Mutations in an antibody Fv designed against tail completion protein gp17

The target was tail completion protein gp17 from Pigmentiphaga litoralis: MTIEKDILTTLTAGLGAFVGDRVFVDGAPAGTQTPYVVFTQVGGATFGFLESKAPDKKNGRFQVNAWADTRLAVAPIGRLIEDVLVESPALRATVLTGVSSANNDGVDLHGTQQDFSIWFAS

The starting Fv, numbered sequentially along each chain, was: VH: EVQLVQSGAEVKKPGESLKISCKGSGYTFTDYVMHWVRQAPGQRLEWMGSIVTFFGKPAYNQKFKDRFVFSLDTSVSTAYLQISSLKAEDTAVYYCARQRSLRLLYWGQGTTVTVSS VL: DIQMTQSPSSVSASVGDRVTITCSASQGISYLLNWYQQKPGKAPKLLIYHASSLQSGVPSRFSGSGSGTDFTLTISSLQPEDFATYYCQYSYYNSYTFGGGTKLEIK

Structure prediction before any mutation:
Amino acid sequence: MTIEKDILTTLTAGLGAFVGDRVFVDGAPAGTQTPYVVFTQVGGATFGFLESKAPDKKNGRFQVNAWADTRLAVAPIGRLIEDVLVESPALRATVLTGVSSANNDGVDLHGTQQDFSIWFAS
Amino acid sequence: EVQLVQSGAEVKKPGESLKISCKGSGYTFTDYVMHWVRQAPGQRLEWMGSIVTFFGKPAYNQKFKDRFVFSLDTSVSTAYLQISSLKAEDTAVYYCARQRSLRLLYWGQGTTVTVSS
Amino acid sequence: DIQMTQSPSSVSASVGDRVTITCSASQGISYLLNWYQQKPGKAPKLLIYHASSLQSGVPSRFSGSGSGTDFTLTISSLQPEDFATYYCQYSYYNSYTFGGGTKLEIK
């Protein structure tokens, strides 16, 4: 909960000119206007067994998607996601994947996808 | 080298209008949000709002919702601030500033506007 | 909306002094705070972002600290070029609110 709020706050602060309040955990409501951003924790248990930098810290893998009407419209959003997360001193985010294109099956949306390693208090 | 170059000083009378330009160079204009900031003589910096250069979507500080309009001409990499129905209290220096991540990193030199009767 | 309060409004100091300027937010803003320097007749210059990150090209005598509601800008040893007005700023997409400024003057 705390880490999701920190990620949400950080992304909204940096991306809100593009997406307003449309930053979502796990999924966007049906009919959400583009552009918007979604993030989900994926594969966090592997980092939970690894030595953390401190006993009170955990590591999680977070997948972040941006969605827009065109590929050109989504590209600057994807670039800004990386800048905002990596520069955050609270998250200490590390890029795990390059930015890749994503498609939303069954709808005509264009997306970016990128995974990050993020450290948070347990 | 990122540069923001603003149009020159303006002296106006109350009730008139003006349009300040801010030309960006040394970067892809449509990749970054542009901001407008005002500073009245002896006063603090005031955030007026921003415009998403890719979409042309402005967002205004509530204080500046009326008489102030942000616009763009992306073909010449230029942002505009239009002020209508000028008042004496609009006397200020107006800055454009380009966002980088969560900060206003690059600033124009400022445009001094004097409104006097 | 969030208000940013700077203290003091002005400071007189000598070259070589250590100076501390504070900024308080009316509610928690995490690390979303920047510091700017402005000299008379000039545009502001970014010094610190994310409360404590030093902008490239800014001398290491400048440092920032704090999170949540209370933030500090410190100049460890004043130089002649540091006499200016300093502004803190909350950086959130619909609210780039500046503090009232702190004028740093020669004693």

All structures and binding changes were predicted by computer, and none was measured in the laboratory.

The VL Y92D/Y93H mutant was scored against the starting design, which served as the first template, and its predicted binding was far worse. In CDR-L3, VL Y92 had packed against target T12 and A13, while VL Y93 had touched T12, G16 and G20 and formed a backbone hydrogen bond with A13. The mutant could not be placed reliably on the target. Polar replacements may have suited this uncharged patch poorly.

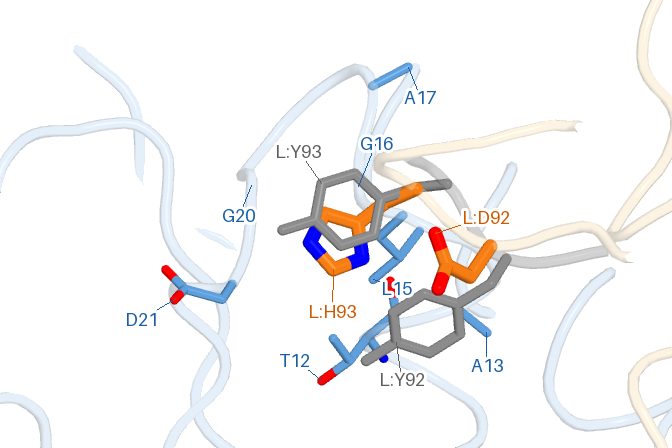
VL Y92D and Y93H near target T12, A13, G16 and G20, with old side chains in gray, new ones in orange and target residues in blue. Throughout, dashed lines are the polar contacts of just the one model drawn; the text counts only contacts that most of the models share.

Scoring of VL L32P placed it far below the template in predicted binding. The CDR-L1 leucine had rested on target A13, and no dependable complex emerged with proline. Proline probably shortened this hydrophobic contact or distorted the loop.

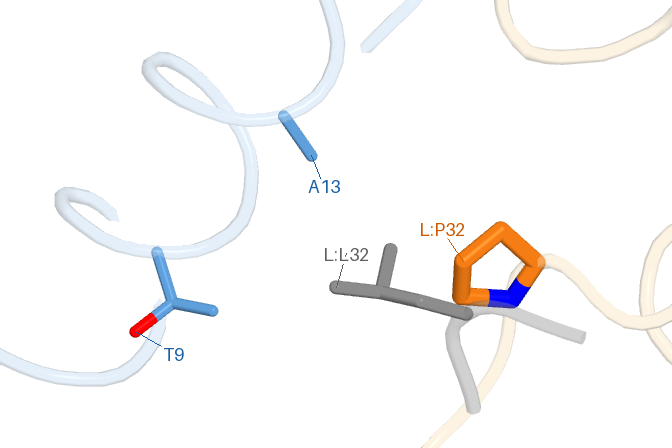
VL L32P beside target T9 and A13.

In our computational screen, VL Y31S/Y93K was predicted to weaken binding greatly. Serine lost the contact that VL Y31 had made with target A90, and lysine lay against target T12 and D21 without the earlier backbone bond to A13. Despite new contacts elsewhere, VL Y92 came away from target T12 and A13, suggesting that CDR-L3 had been displaced.

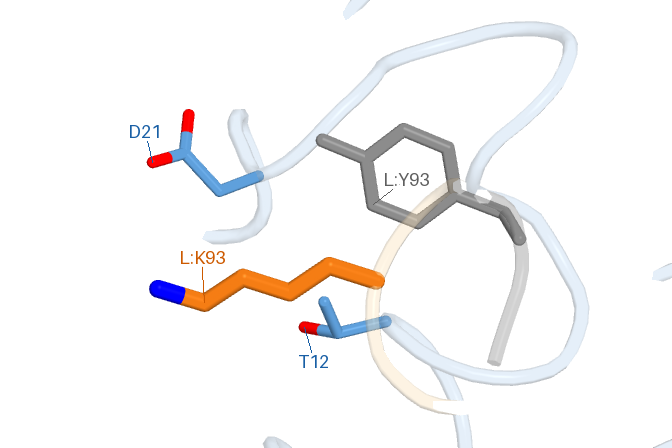
VL Y93K near target T12 and D21, with the old binder overlaid on the new pose.

According to the prediction, VH F55D/R103Y made the binder better at holding the target, and it became the template. In CDR-H2, aspartate gave up the contacts of VH F55 with target F18 and A73. In CDR-H3, tyrosine replaced a salt bridge to target E87 with both a hydrogen bond and packing, and VH Q99 gained a hydrogen bond to the target G14 backbone. This comparison could not separate the two mutations.

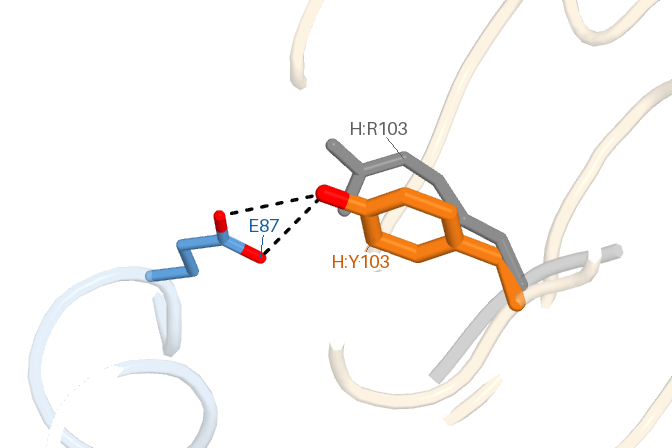
VH R103Y beside target E87.

The VH Y32P/V52F/F54Y mutant was compared with the new template, and its computed binding was much poorer. The proline gained contacts with target P76 and L80, and VH Y54 covered L72, A73 and P76. However, VH F52 kept only F18 of the target A17/F18 pair, and VH D31 lost its salt bridge to target R79. A rigidified CDR-H1 or excess bulk at VH 52 could have been responsible.

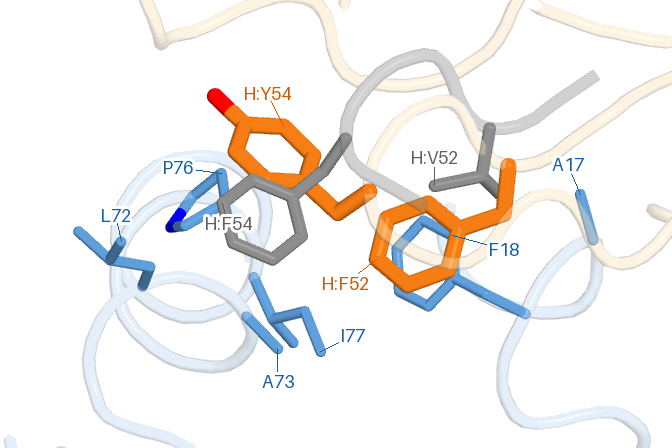
VH V52F and F54Y near target A17, F18, L72, A73 and P76.

Scoring of the reversion VH Y103R put its predicted binding below that of the template. Arginine restored the salt bridge to target E87 but lost the ring's packing, and VH L102 left target V84. This single mutation isolated a preference for tyrosine, plausibly because it could both cover the glutamate side chain and donate a hydrogen bond to it.

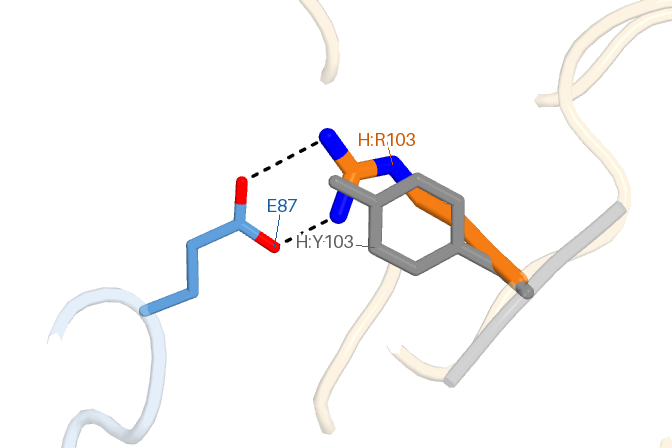
VH Y103R beside target E87.

In the screen, VH Y103W with VL Y31F was predicted to weaken binding sharply. Tryptophan only grazed target E87, which also lost its hydrogen bond from VH S101 and its contact with VL Y49. VL F31 retained target A90 but not P89. The disruption around E87 offered a likely, though not isolated, explanation.

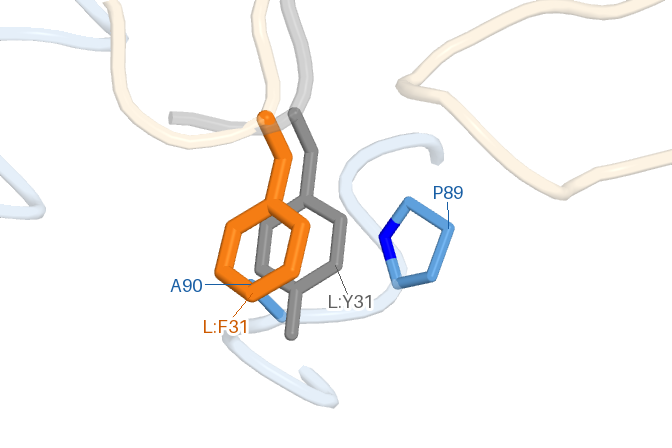
VL Y31F beside target P89 and A90.

The prediction indicated that VL Y93S improved the binder's hold, and this mutant became the template. Serine kept the backbone hydrogen bond that this position now made with target T12, but shed the ring's packing on T12, G20 and D21. VH L102 also lost contact with target G14 and V84. The contacts did not explain the gain, although a smaller residue may have let CDR-L3 settle more easily.

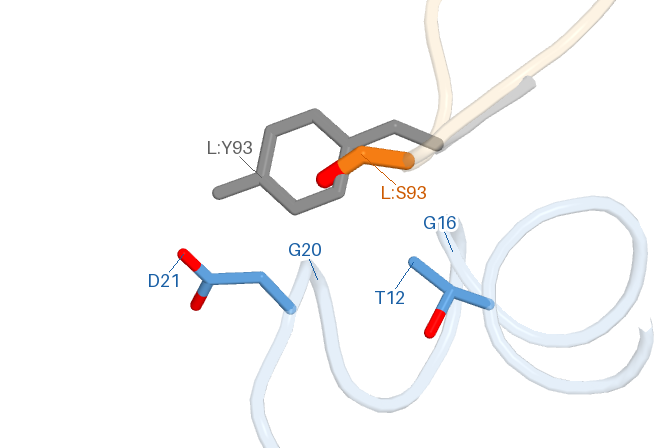
VL Y93S near target T12, G16, G20 and D21.

The mutant combining VH F54W and VL S91P was scored next, and its predicted binding was far worse than the template's. Tryptophan met the same target residues as phenylalanine, L72 and A73, while proline, like serine, scarcely reached target A13. VL Y92, S93 and N94 each lost a target contact, which suggested that proline had reshaped CDR-L3.

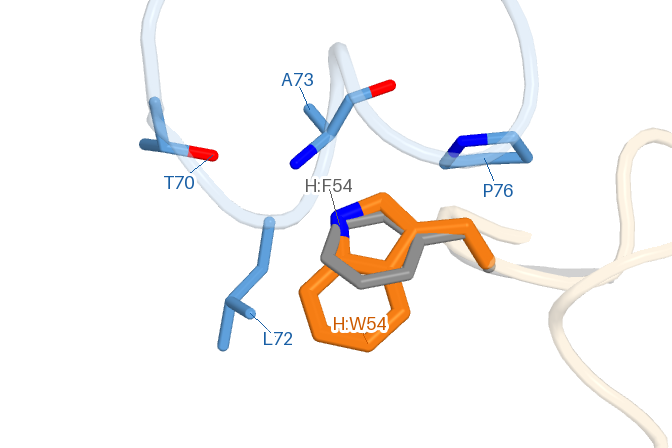
VH F54W near target T70, L72, A73 and P76.

Scoring of VH D31L/F54Y with VL L32Y placed predicted binding above the template, and all three mutations were carried forward. In CDR-H1, leucine exchanged the salt bridge to target R79 for packing on A75, P76 and R79, a helical surface with nonpolar groups to bury. VH Y54 stayed on target L72 and A73, and VL Y32 on A13. VL Y31 and H50 gained hydrogen bonds to target S88 and the E87 backbone, respectively. No one mutation could be credited.

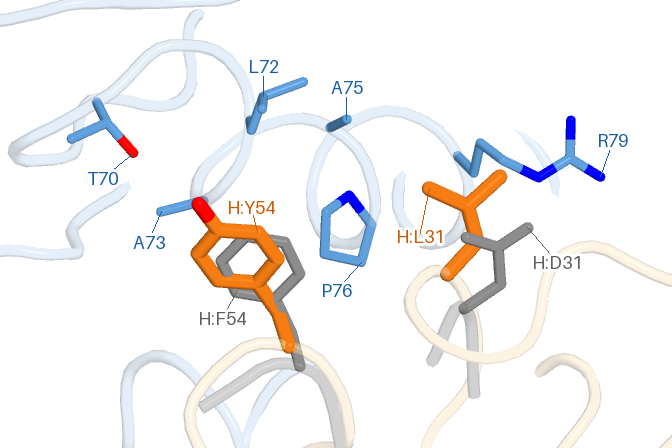
VH D31L and F54Y near target L72, A73, A75, P76 and R79.

In our screen, VH Y54R/S101A with VL Y92F was predicted to weaken binding severely. The template residues had packed on target L72 and A73, hydrogen-bonded to E87, and covered T9, T12 and A13, respectively. The mutant had no reliable binding pose. Placing a charge on a hydrophobic patch and removing the hydroxyls at VH 101 and VL 92 were all possible causes.

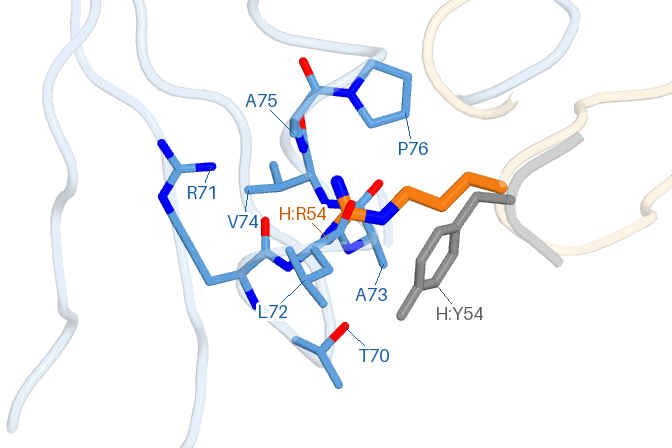
VH Y54R near target L72, A73 and P76, with the mutant overlaid on the earlier design's pose.

According to the prediction, VL Y92L made the binder much worse at holding the target. Tyrosine had spanned target T9, T12 and A13, whereas leucine reached only A13, and VL S93 also stopped packing on T12. Hydrophobicity alone thus appeared insufficient where the longer tyrosine had stretched across a helical turn.

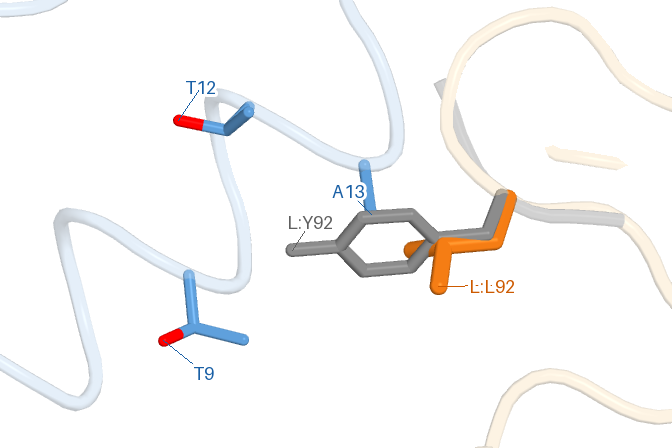
VL Y92L beside target T9, T12 and A13.

The VH Y54F reversion was scored against the template, and its predicted binding was about equivalent, so tyrosine was retained. Both rings packed on target L72 and A73. The hydroxyl seemed dispensable, implying that the earlier gain had come from VH D31L, VL L32Y or both.

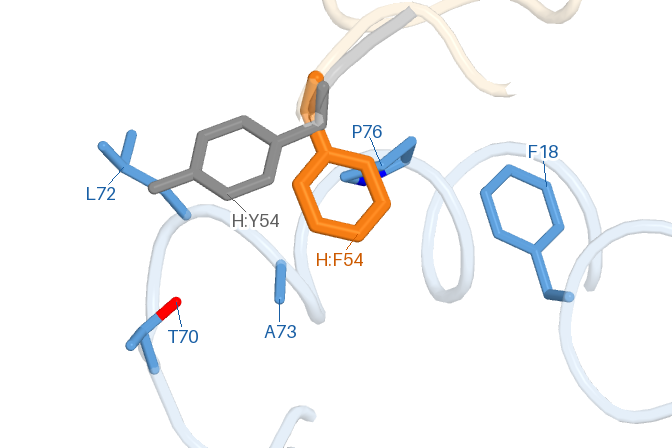
VH Y54F near target F18, L72, A73 and P76.

Scoring of the framework mutation VL Y49F placed it roughly level with the template in predicted binding, and it was not adopted. Phenylalanine preserved the packing on target E87, suggesting that the hydroxyl added little. VH R100 stopped packing on target D83 at no evident cost.

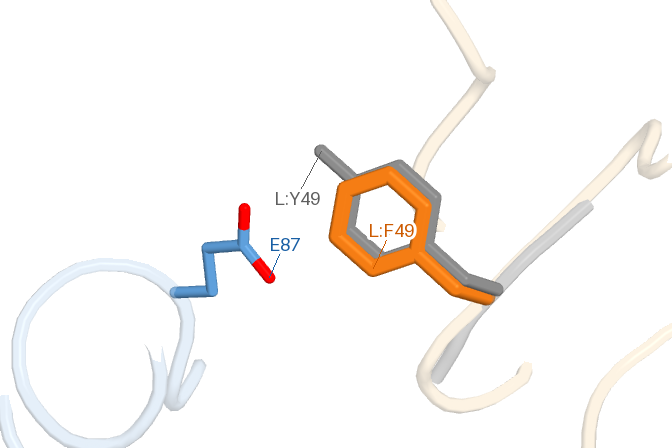
VL Y49F beside target E87.

In the computational screen, VH R100Y with VL Y31F/S93W was predicted to weaken binding greatly. VH Y100 still touched target D83 but could not form the salt bridges to D83 and E87, and VL F31 lost the hydrogen bond to target S88. VL W93 moved off target T12 onto G16 and G20, hydrogen-bonding to the G20 backbone, while VL N94 lost G16. Crowding in CDR-L3 may have contributed.

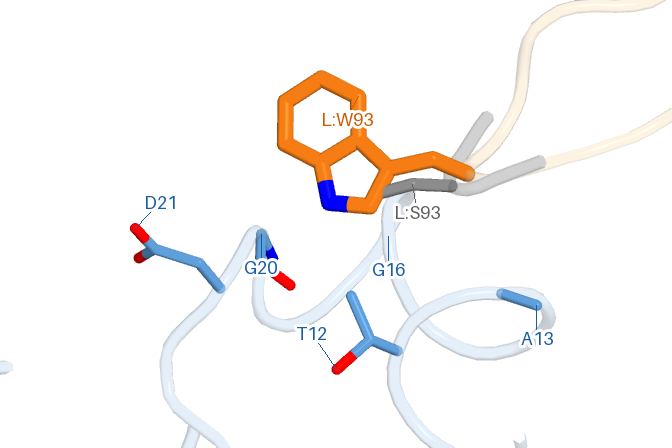
VL S93W near target T12, A13, G16 and G20.

By the prediction, VH Y54K with VL Y92W/S93V left the binder far less able to hold the target. No trustworthy pose was obtained, so the former contacts with target L72 and A73, and with T9, T12 and A13, could not be followed. A charge at VH 54 or added bulk in CDR-L3 could have accounted for the loss.

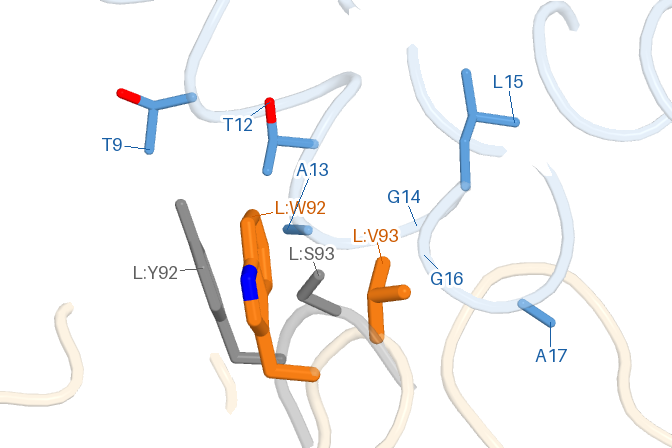
VL Y92W and S93V near target T9, T12, A13 and G16, with the mutant overlaid on the earlier design's pose.

The mutant carrying VH R100S and VL Y31L was scored against the template, and its computed binding was about the same, so the template was kept. Serine abandoned both salt bridges to target D83 and E87. Leucine lost target S88 and A90 and only brushed P89, while the VH L31 backbone gained a hydrogen bond to target R79. The lost contacts therefore seemed nonessential, at least in this combination.

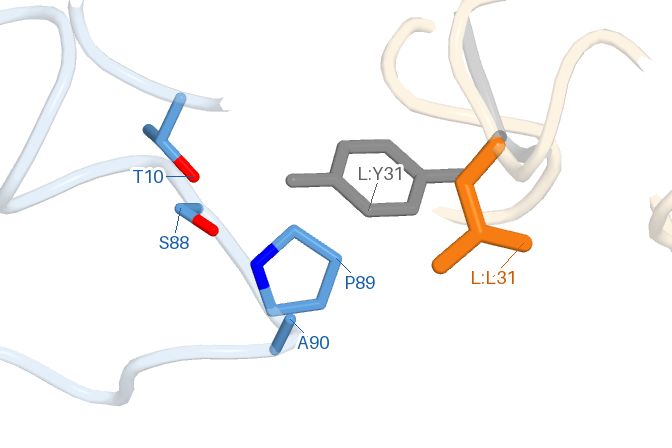
VL Y31L near target S88, P89 and A90.

The best design carried VH D31L, F54Y, F55D and R103Y with VL L32Y and Y93S. It had a confidently modelled interface and was predicted to bind far better than the starting Fv: VH: EVQLVQSGAEVKKPGESLKISCKGSGYTFTLYVMHWVRQAPGQRLEWMGSIVTYDGKPAYNQKFKDRFVFSLDTSVSTAYLQISSLKAEDTAVYYCARQRSLYLLYWGQGTTVTVSS VL: DIQMTQSPSSVSASVGDRVTITCSASQGISYYLNWYQQKPGKAPKLLIYHASSLQSGVPSRFSGSGSGTDFTLTISSLQPEDFATYYCQYSYSNSYTFGGGTKLEIK

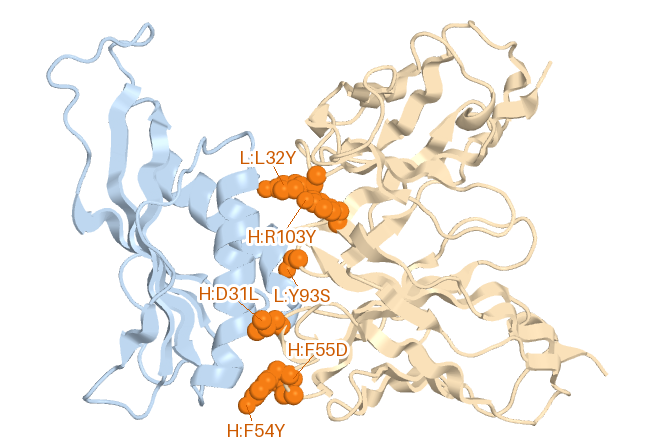
The final complex, with the target in pale blue, the binder in pale orange and side chains that differ from the start as orange spheres.

Overall, the predictions favored fitted packing against the target's helices, supported by hydrogen bonds around E87. The clearest preferences were tyrosine at VL 92 to span target T9, T12 and A13, a small serine beside it at VL 93, and tyrosine rather than arginine at VH 103 against target E87. Either phenylalanine or tyrosine served at VH 54 on target L72 and A73, and at VL 49 on E87. Leucine at VH 31, over target A75, P76 and R79, and tyrosine at VL 32, on A13, were favored as a pair. VH V33 and V52 on target A17 and F18, VH L102 on A13 and G14, and hydrogen bonds from VH S101 and VL H50 to E87 completed the core, although none was tested alone.

Salt bridges appeared less valuable, since those from VH 31, 100 and 103 could each be lost in a mutant with equal or better predicted binding. The predictions argued against leucine at VL 92 and proline at VL 32. Other loop prolines, positive charge at VH 54 and tryptophan at the interface also accompanied large predicted losses, but only in combination with other mutations.